The target was 3-dehydroquinate synthase: MNREVTLPLIVDDRGTLQVSAADVSKLLRTVGGRWVRLVESGEGGLDEDTVAALTIELAKLADRIDVACIAHSSGTTP

The starting nanobody, numbered sequentially along the chain like the target, was: DVQLQESGGGLVQAGGSLRLSCAASGSILSFNLVGWWRQAPGKEREFVARILLRRSIKLADSVKGRFTISIDSAENTLALQMNRLKPEDTAVYYCFAFNSRLYWGQGTQVTVSS

Folding the sequences together gives this model.
Amino acid sequence: MNREVTLPLIVDDRGTLQVSAADVSKLLRTVGGRWVRLVESGEGGLDEDTVAALTIELAKLADRIDVACIAHSSGTTP
Amino acid sequence: DVQLQESGGGLVQAGGSLRLSCAASGSILSFNLVGWWRQAPGKEREFVARILLRRSIKLADSVKGRFTISIDSAENTLALQMNRLKPEDTAVYYCFAFNSRLYWGQGTQVTVSS
Repeated sequence: MNREVTLPLIVDDRGTLQVSAADVSKLLRTVGGRWVRLVESGEGGLDEDTVAALTIELAKLADRIDVACIAHSSGTTP
Repeated sequence: DVQLQESGGGLVQAGGSLRLSCAASGSILSFNLVGWWRQAPGKEREFVARILLRRSIKLADSVKGRFTISIDSAENTLALQMNRLKPEDTAVYYCFAFNSRLYWGQGTQVTVSS
């Protein structure tokens, strides 16, 4: 699989570069899945132990971002 | 949405054996990375074992030679065979599975008495 990974950026009213938290969590999951697919294809140079460990850590981080987004959007907690 | 459910935990004397199973609501073979982590009381979760791409196995050093991880495609389960159990293996054992998202089971308690 040979797809580009993109992360849209938004400039806010003060000229500060912003990114959607949901887009970041999606990117992290996509990168992890893509590295696993590269290992599957036999593309050289990728260490399986490193790919497996990083995939898990990226997914855990993406989950934490999604949880934070849900809590913020629901307004259930100050 | 995928659900994972562990079974096979319990109380066992040191030197004994247990076999944990993890059932998936979807096909276990659909996941690129599956495995087990554990968490002892008052400690951080620790890696136990995983299978990558249904072929590449890694076990934590503390369990090598005693634990075996496998996929039972006929029963659609991930298994962890635990032999020569030690009190230090006492923990809640969690299965996990990854394809594009990471899923965790609810955990099963394993208690090894001396």

All structures and outcomes here are model predictions, and none has been tested experimentally.

## Design 1

Under p.Leu33Phe + p.Lys58Arg + p.Arg101Asp, predicted binding to the target was impaired. In the starting binder, Leu33 in CDR1 lay against target Ala52 and Ile56, while Lys58 in CDR2 and Arg101 in CDR3 formed salt bridges with target Asp49 and Asp66, respectively. The variant could not be placed reliably, so crowding by the ring and repulsion between aspartates remained conjectures.

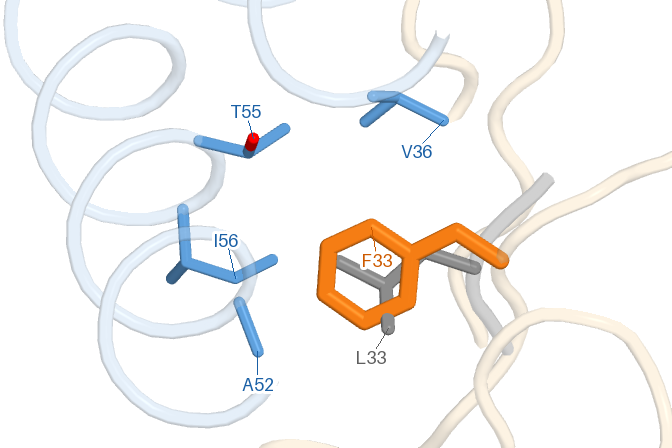
Position 33 is shown for p.Leu33Phe with target Val36, Ala52, Thr55 and Ile56 (old side chain gray, new orange, target blue). In every panel, a dashed line is a polar contact in that particular model; the text goes by what most predictions agree on, which may be fewer bonds.

## Design 2

The combination p.Asn32Gly + p.Leu53Asp + p.Phe96Tyr was likely a setback. Binder Asn32 had touched target Val36, binder Leu53 had covered target Val36, Val39 and Glu40, and binder Phe96 had met target Ile56. No dependable arrangement emerged. An aspartate facing two valines and a glutamate seemed a plausible liability, though it was never tested alone.

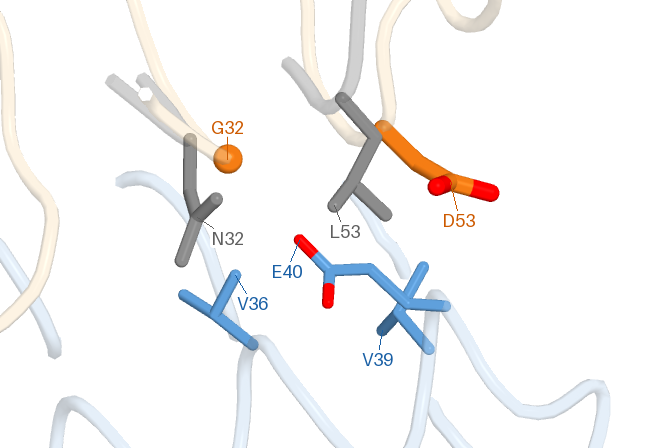
The changes p.Leu53Asp + p.Asn32Gly are shown with target Val36, Val39 and Glu40.

## Design 3

Predicted affinity following p.Leu52Arg + p.Ser56His turned out much lower. Both CDR2 residues had engaged target Glu48, the leucine by packing and the serine by a hydrogen bond. Arginine might seem a natural partner for that acid, but the binding geometry became uncertain, perhaps because neither larger side chain fitted.

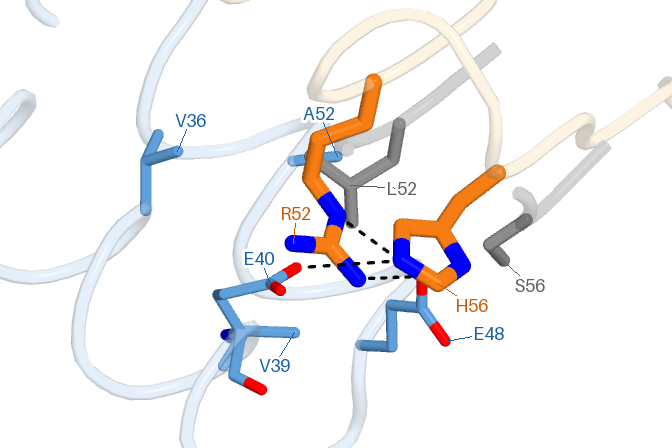
The changes p.Leu52Arg + p.Ser56His are shown with target Val36, Val39, Glu40, Glu48 and Ala52.

## Design 4

Following p.Arg50Lys + p.Leu52Phe, the modelled complex was less stable. Arg50 in the binder's CDR2 had paired with target Asp49 and leaned on target Ala52, while binder Leu52 had rested on target Glu48. Charge and hydrophobicity were both conserved, and without a trustworthy pose the loss went unexplained.

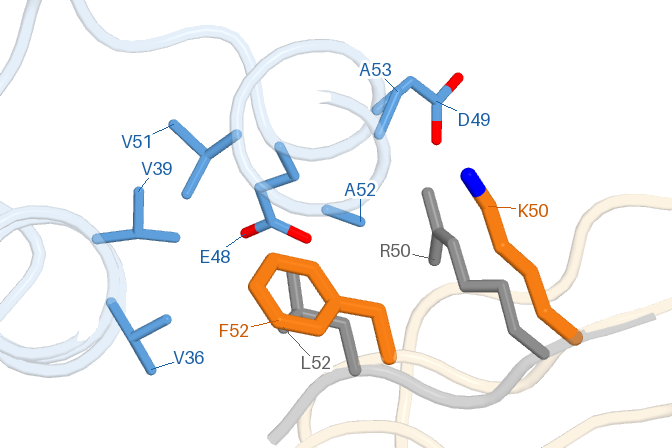
The changes p.Leu52Phe + p.Arg50Lys are shown with target Val36, Glu48, Asp49, Val51 and Ala52.

## Design 5

With the incumbent, still the starting design, as baseline, p.Leu33Phe + p.Leu52Tyr + p.Phe98Pro sharply lowered predicted affinity. Phe98 in the binder's CDR3 had spanned target Gly33, Thr55 and Ala59. Proline removed that broad ring and would constrain the loop, while both leucines gave way to bulkier aromatics. Any of these could have contributed, and the new contacts were unresolved.

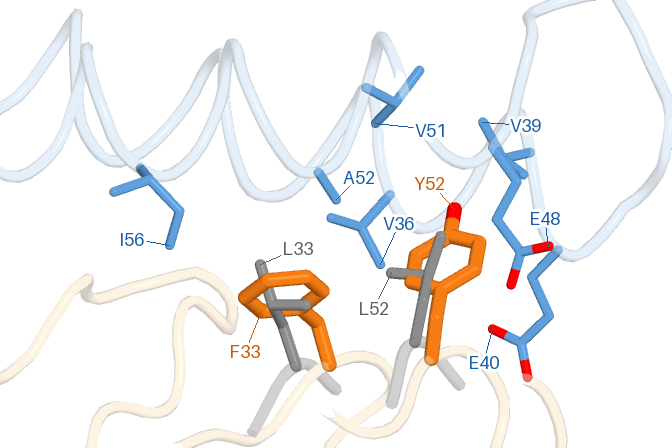
The changes p.Leu52Tyr + p.Leu33Phe are shown with target Val36, Val39, Glu48, Ala52 and Ile56.

## Design 6

Binding under p.Leu33Gln + p.Arg50Tyr + p.Ser100Leu was predicted to be impaired. Ser100 in the binder's CDR3 had only grazed target Arg29. The other two changes put a polar amide where leucine had met target Ala52 and Ile56, and removed the charge facing target Asp49. These seemed the likelier causes, although the pose was too uncertain to tell.

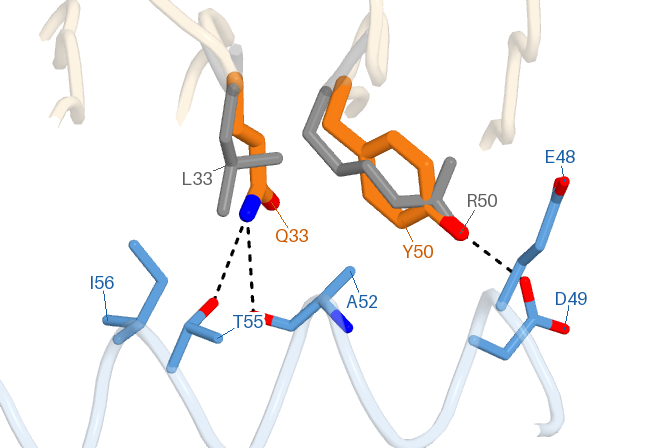
The changes p.Leu33Gln + p.Arg50Tyr are shown with target Asp49, Ala52, Thr55 and Ile56.

## Design 7

The pair p.Leu52Phe + p.Ser100Lys was likely a wash. Where the leucine had touched only target Glu48, binder Phe52 also reached target Val36, Val39, Val51 and Ala52. Binder Lys100, like the serine, hardly met target Arg29. The ring evidently fitted, but its wider footprint brought no net gain in this pairing, and the incumbent stayed.

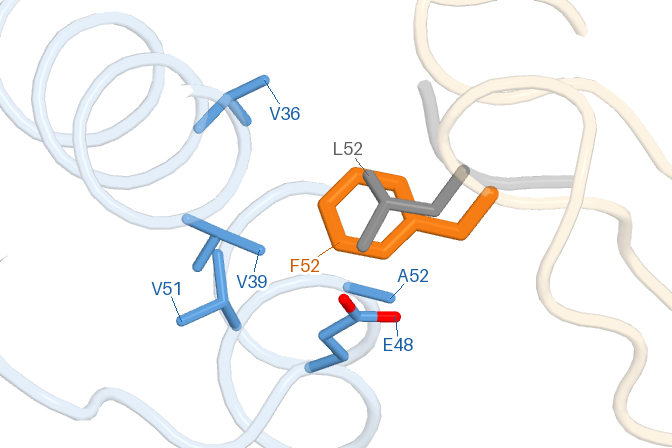
The change p.Leu52Phe is shown with target Val36, Val39, Glu48, Val51 and Ala52.

## Design 8

Predicted affinity following p.Leu52Phe + p.Phe98Trp + p.Arg101Tyr turned out higher, and all three changes were carried forward. Binder Phe52 again spread into the nonpolar patch beside target Glu48. Binder Trp98 kept target Gly33 and Thr55, left Ala59, and added Gly32 and Val36; glycines leave a helix face open for a flat ring.

Binder Tyr101 gave up the salt bridge to target Asp66 but lay against target Arg29 without the former like-charge repulsion, and binder Leu102 gained target Lys60. Design 7 suggested that the CDR3 changes mattered most, though their shares could not be separated.

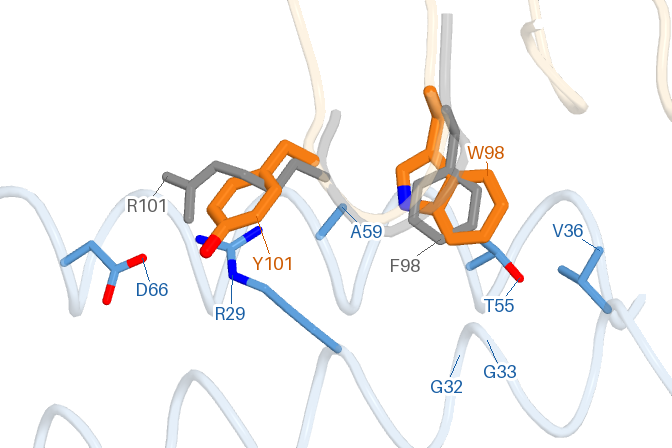
The changes p.Phe98Trp + p.Arg101Tyr are shown with target Arg29, Gly32, Gly33, Val36, Thr55 and Asp66.

## Design 9

Following p.Leu33Ile + p.Arg50Lys, the modelled complex was about equally stable, and neither change was kept. Binder Ile33 matched the leucine's contacts with target Ala52, Thr55 and Ile56. Binder Lys50 still touched target Ala52 but lost the salt bridge to Asp49. Binder Trp98 picked up target Ile56, while binder Leu102 left target Lys60. Either the bridge was dispensable or better packing offset its loss.

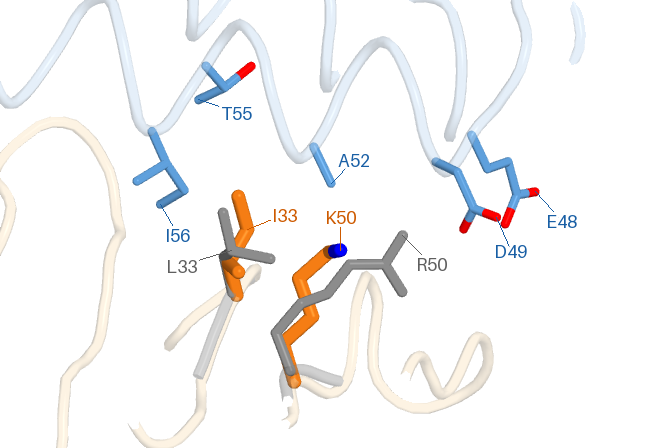
The changes p.Leu33Ile + p.Arg50Lys are shown with target Asp49, Ala52, Thr55 and Ile56.

## Design 10

Against the incumbent, p.Tyr101Gly + p.Leu102Ala greatly lowered predicted affinity. The tyrosine had lain on target Arg29, and the leucine on target Ala59 and Lys60. Glycine made no lasting contact, and alanine merely brushed target Arg29, Ala59 and Asp63. This stretch of CDR3 apparently needed substantial side chains to reach the helices.

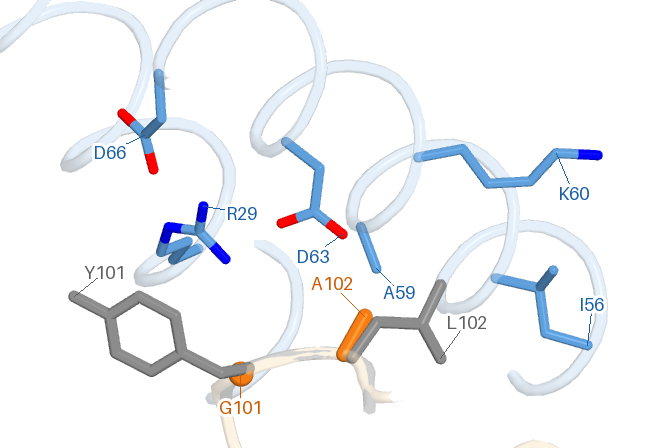
The changes p.Leu102Ala + p.Tyr101Gly are shown with target Arg29, Ala59, Lys60 and Asp63.

## Design 11

Under p.Arg50Tyr + p.Phe52Met, predicted binding was impaired. Binder Tyr50 stayed on target Ala52 but replaced the salt bridge to Asp49 with a hydrogen bond. Binder Met52 kept target Val36, Val51 and Ala52, trading Glu48 for Val39. At target Lys60, binder Trp37 took over from Leu102. Losing the positive charge may have hurt, since design 9 had retained it, but methionine could also have been responsible.

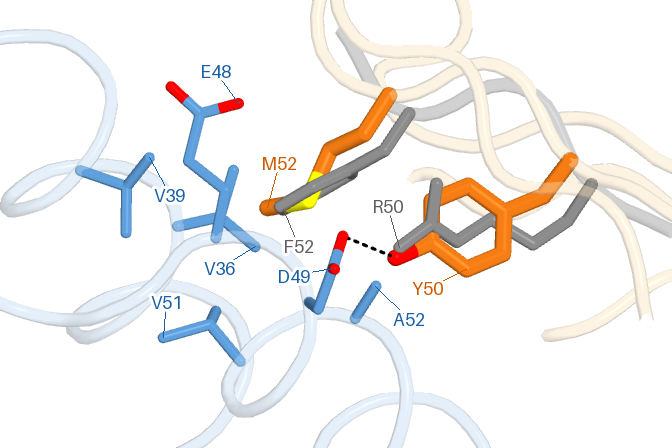
The changes p.Phe52Met + p.Arg50Tyr are shown with target Val36, Val39, Glu48, Asp49, Val51 and Ala52.

## Design 12

The pair p.Leu53Phe + p.Phe96Ile was likely a setback. Binder Phe53 added target Val36 to the leucine's contacts with Val39 and Glu40. However, the smaller Ile96 in CDR3 scarcely reached target Ile56, on which the ring had rested, and binder Arg55 lost its salt bridge to target Glu48. Those losses may have outweighed the added packing.

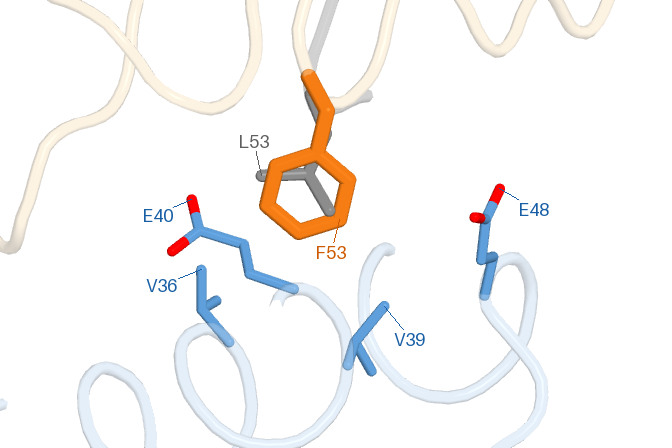
The change p.Leu53Phe is shown with target Val36, Val39, Glu40 and Glu48.

## Design 13

Predicted affinity following p.Phe52Asn + p.Tyr101Leu turned out far lower. The binder lost one ring from target Val36, Glu48, Val51 and Ala52, and another from target Arg29, and no credible pose remained. Asparagine would suit that mostly nonpolar patch poorly, and leucine lacks an aromatic face to offer an arginine.

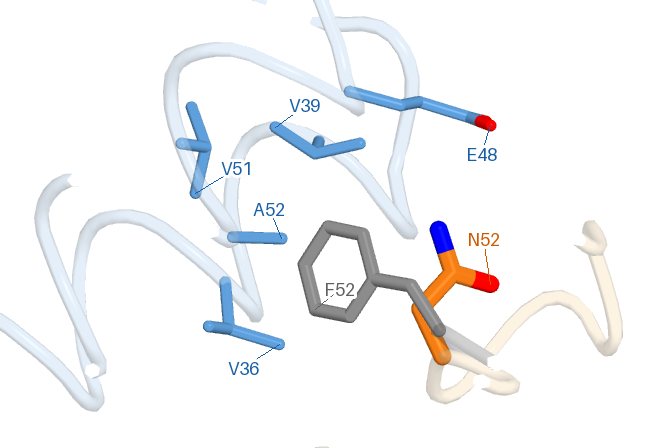
The change p.Phe52Asn is shown with target Val36, Val39, Glu48, Val51 and Ala52.

## Design 14

Following p.Phe52Thr + p.Arg54Lys, the modelled complex was much less stable. Arg54 in the binder's CDR2 had formed a salt bridge with target Glu40, and lysine at least retained the charge. The new contacts could not be established, but suspicion fell on threonine, a second small polar residue facing the target's valines.

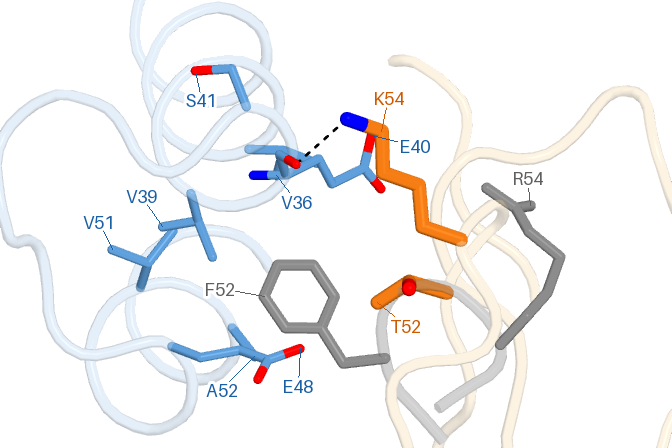
The changes p.Phe52Thr + p.Arg54Lys are shown with target Val36, Val39, Glu40, Glu48, Val51 and Ala52.

## Design 15

Relative to the incumbent, p.Phe52Leu + p.Ser100Gln raised predicted affinity, and both changes were adopted. The restored binder Leu52 touched only target Glu48, while its neighbour Leu53 regained target Val36. Binder Gln100 was as marginal to target Arg29 as serine had been. The contacts did not readily explain the gain, but the ring's wider footprint was evidently unnecessary.

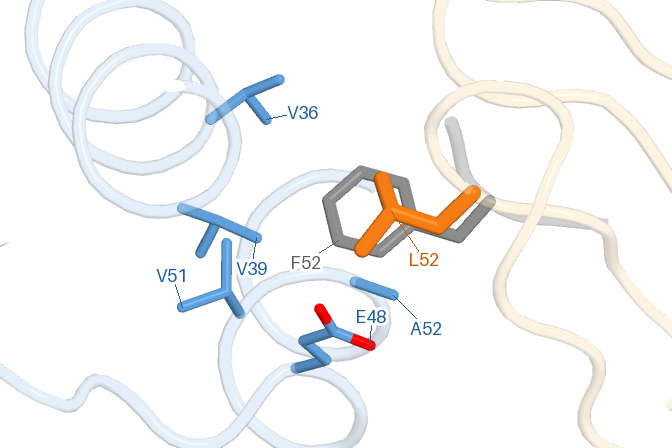
The change p.Phe52Leu is shown with target Val36, Val39, Glu48, Val51 and Ala52.

## Design 16

Under p.Leu33Gly + p.Arg55Thr + p.Tyr101Phe, predicted binding was severely impaired. Binder Gly33 abandoned target Ala52, Thr55 and Ile56. Binder Thr55 lost the arginine's salt bridge to target Glu48 and its hydrogen bond to the target Val39 backbone. Binder Phe101 stayed on target Arg29, which pointed toward the other two changes.

The effects spread, with binder Arg50 leaving target Ala52 and binder Trp98 slipping off target Gly32 and Gly33. New contacts from Trp98 to target Ile56, and a backbone hydrogen bond from binder Gln100 to target Arg29, did not compensate.

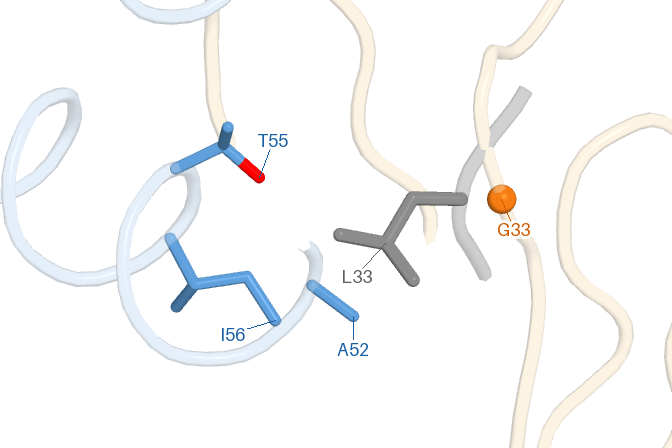
The change p.Leu33Gly is shown with target Ala52, Thr55 and Ile56.

## Design 17

The pair p.Asn32Asp + p.Leu33Ile was likely an improvement, and became the incumbent. Binder Asp32 kept the asparagine's contact with target Val36 and added a salt bridge to target Arg37. Binder Ile33 preserved the packing on target Ala52, Thr55 and Ile56, and binder Trp98 again reached that isoleucine. The new charge pair was an attractive explanation, though neither change was isolated.

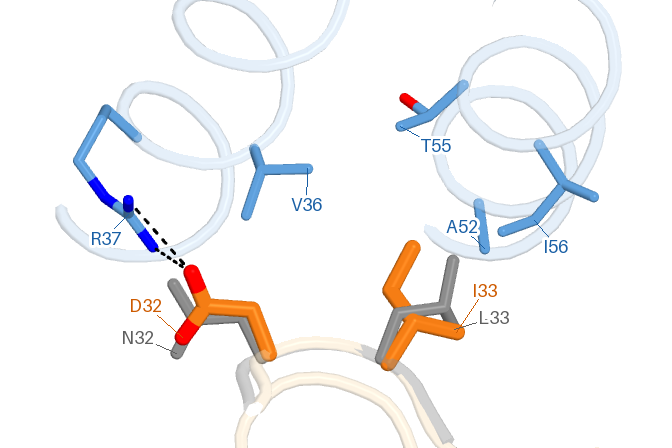
The changes p.Leu33Ile + p.Asn32Asp are shown with target Val36, Arg37, Ala52, Thr55 and Ile56.

## Design 18

Predicted affinity following p.Leu53Ser + p.Tyr101His turned out lower. Binder Ser53 hydrogen-bonded to target Glu40 but no longer covered Val36 and Val39. Binder His101 stayed against target Arg29 and added a hydrogen bond to it. Meanwhile, binder Asp32 came close to the like-charged target Glu40, and binder Leu102 lost target Lys60. The new hydrogen bonds seemed poor compensation for the lost packing.

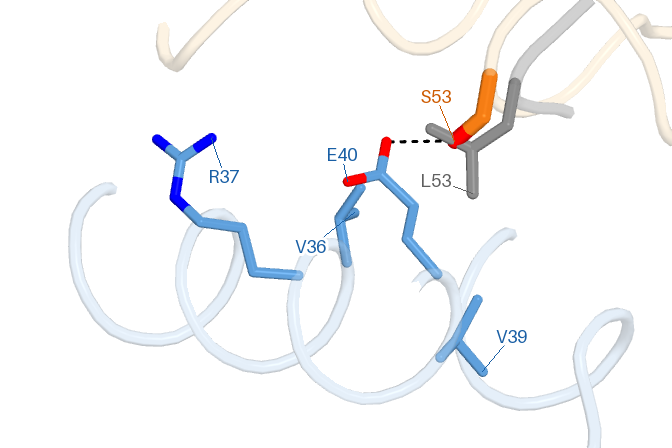
The change p.Leu53Ser is shown with target Val36, Arg37, Val39 and Glu40.

## Design 19

Following p.Arg55Tyr + p.Gln100Tyr, the modelled complex was about equally stable, so the incumbent stayed. Binder Tyr55 exchanged the arginine's hydrogen bond to the target Val39 backbone for one to target Glu48. Binder Tyr100 settled against target Arg29, which glutamine had only skimmed. Both positions appeared to accept a large polar aromatic, without net benefit.

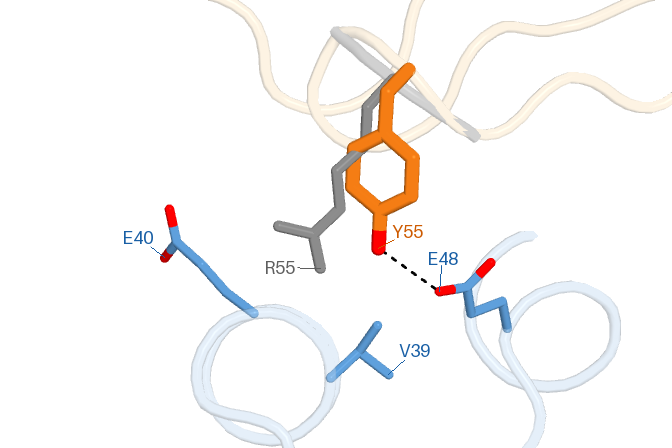
The change p.Arg55Tyr is shown with target Val39, Glu40 and Glu48.

## What the predictions favored

Design 17 was the best overall, carrying p.Asn32Asp + p.Leu33Ile + p.Phe98Trp + p.Ser100Gln + p.Arg101Tyr. It was predicted to bind far better than the start, with moderate confidence in its interface.

Its sequence was: DVQLQESGGGLVQAGGSLRLSCAASGSILSFDIVGWWRQAPGKEREFVARILLRRSIKLADSVKGRFTISIDSAENTLALQMNRLKPEDTAVYYCFAWNQYLYWGQGTQVTVSS

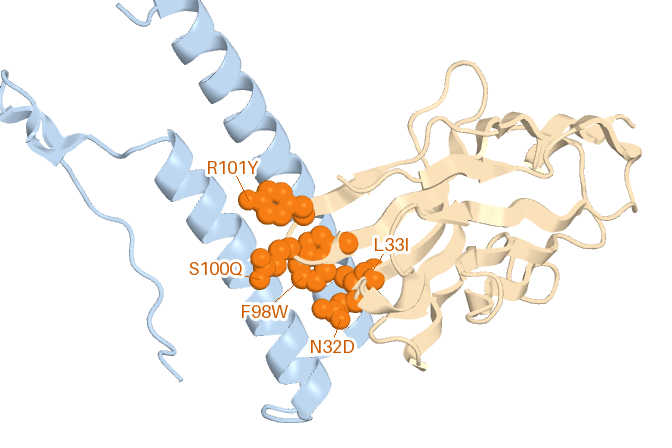
The whole final complex is shown with the target pale blue, the binder pale orange and side chains that differ from the start as orange spheres.

The predictions favored a hydrophobic core against the target's helices. That meant isoleucine or leucine at binder position 33 over target Ala52, Thr55 and Ile56, binder Phe96 on target Ile56, and binder Trp98 across target Gly32, Gly33 and Val36. Binder Leu53 covered target Val36 and Val39, and binder Leu102 covered target Ala59 and Lys60. Binder position 52 did best with leucine and tolerated phenylalanine.

Around that core, the favored residues complemented the target's charges: binder Asp32 at target Arg37, binder Arg50 and Lys58 at target Asp49, binder Ser56 at target Glu48, and binder Tyr101 against target Arg29. Binder position 100 accepted varied side chains, and position 55 took arginine or tyrosine.

The predictions disfavored polar residues at binder positions 33, 52 and 53, and trimming positions 33, 96, 98, 101 or 102. Extra contacts or hydrogen bonds did not reliably help. Because every change came with others, these preferences remained inferences from combinations.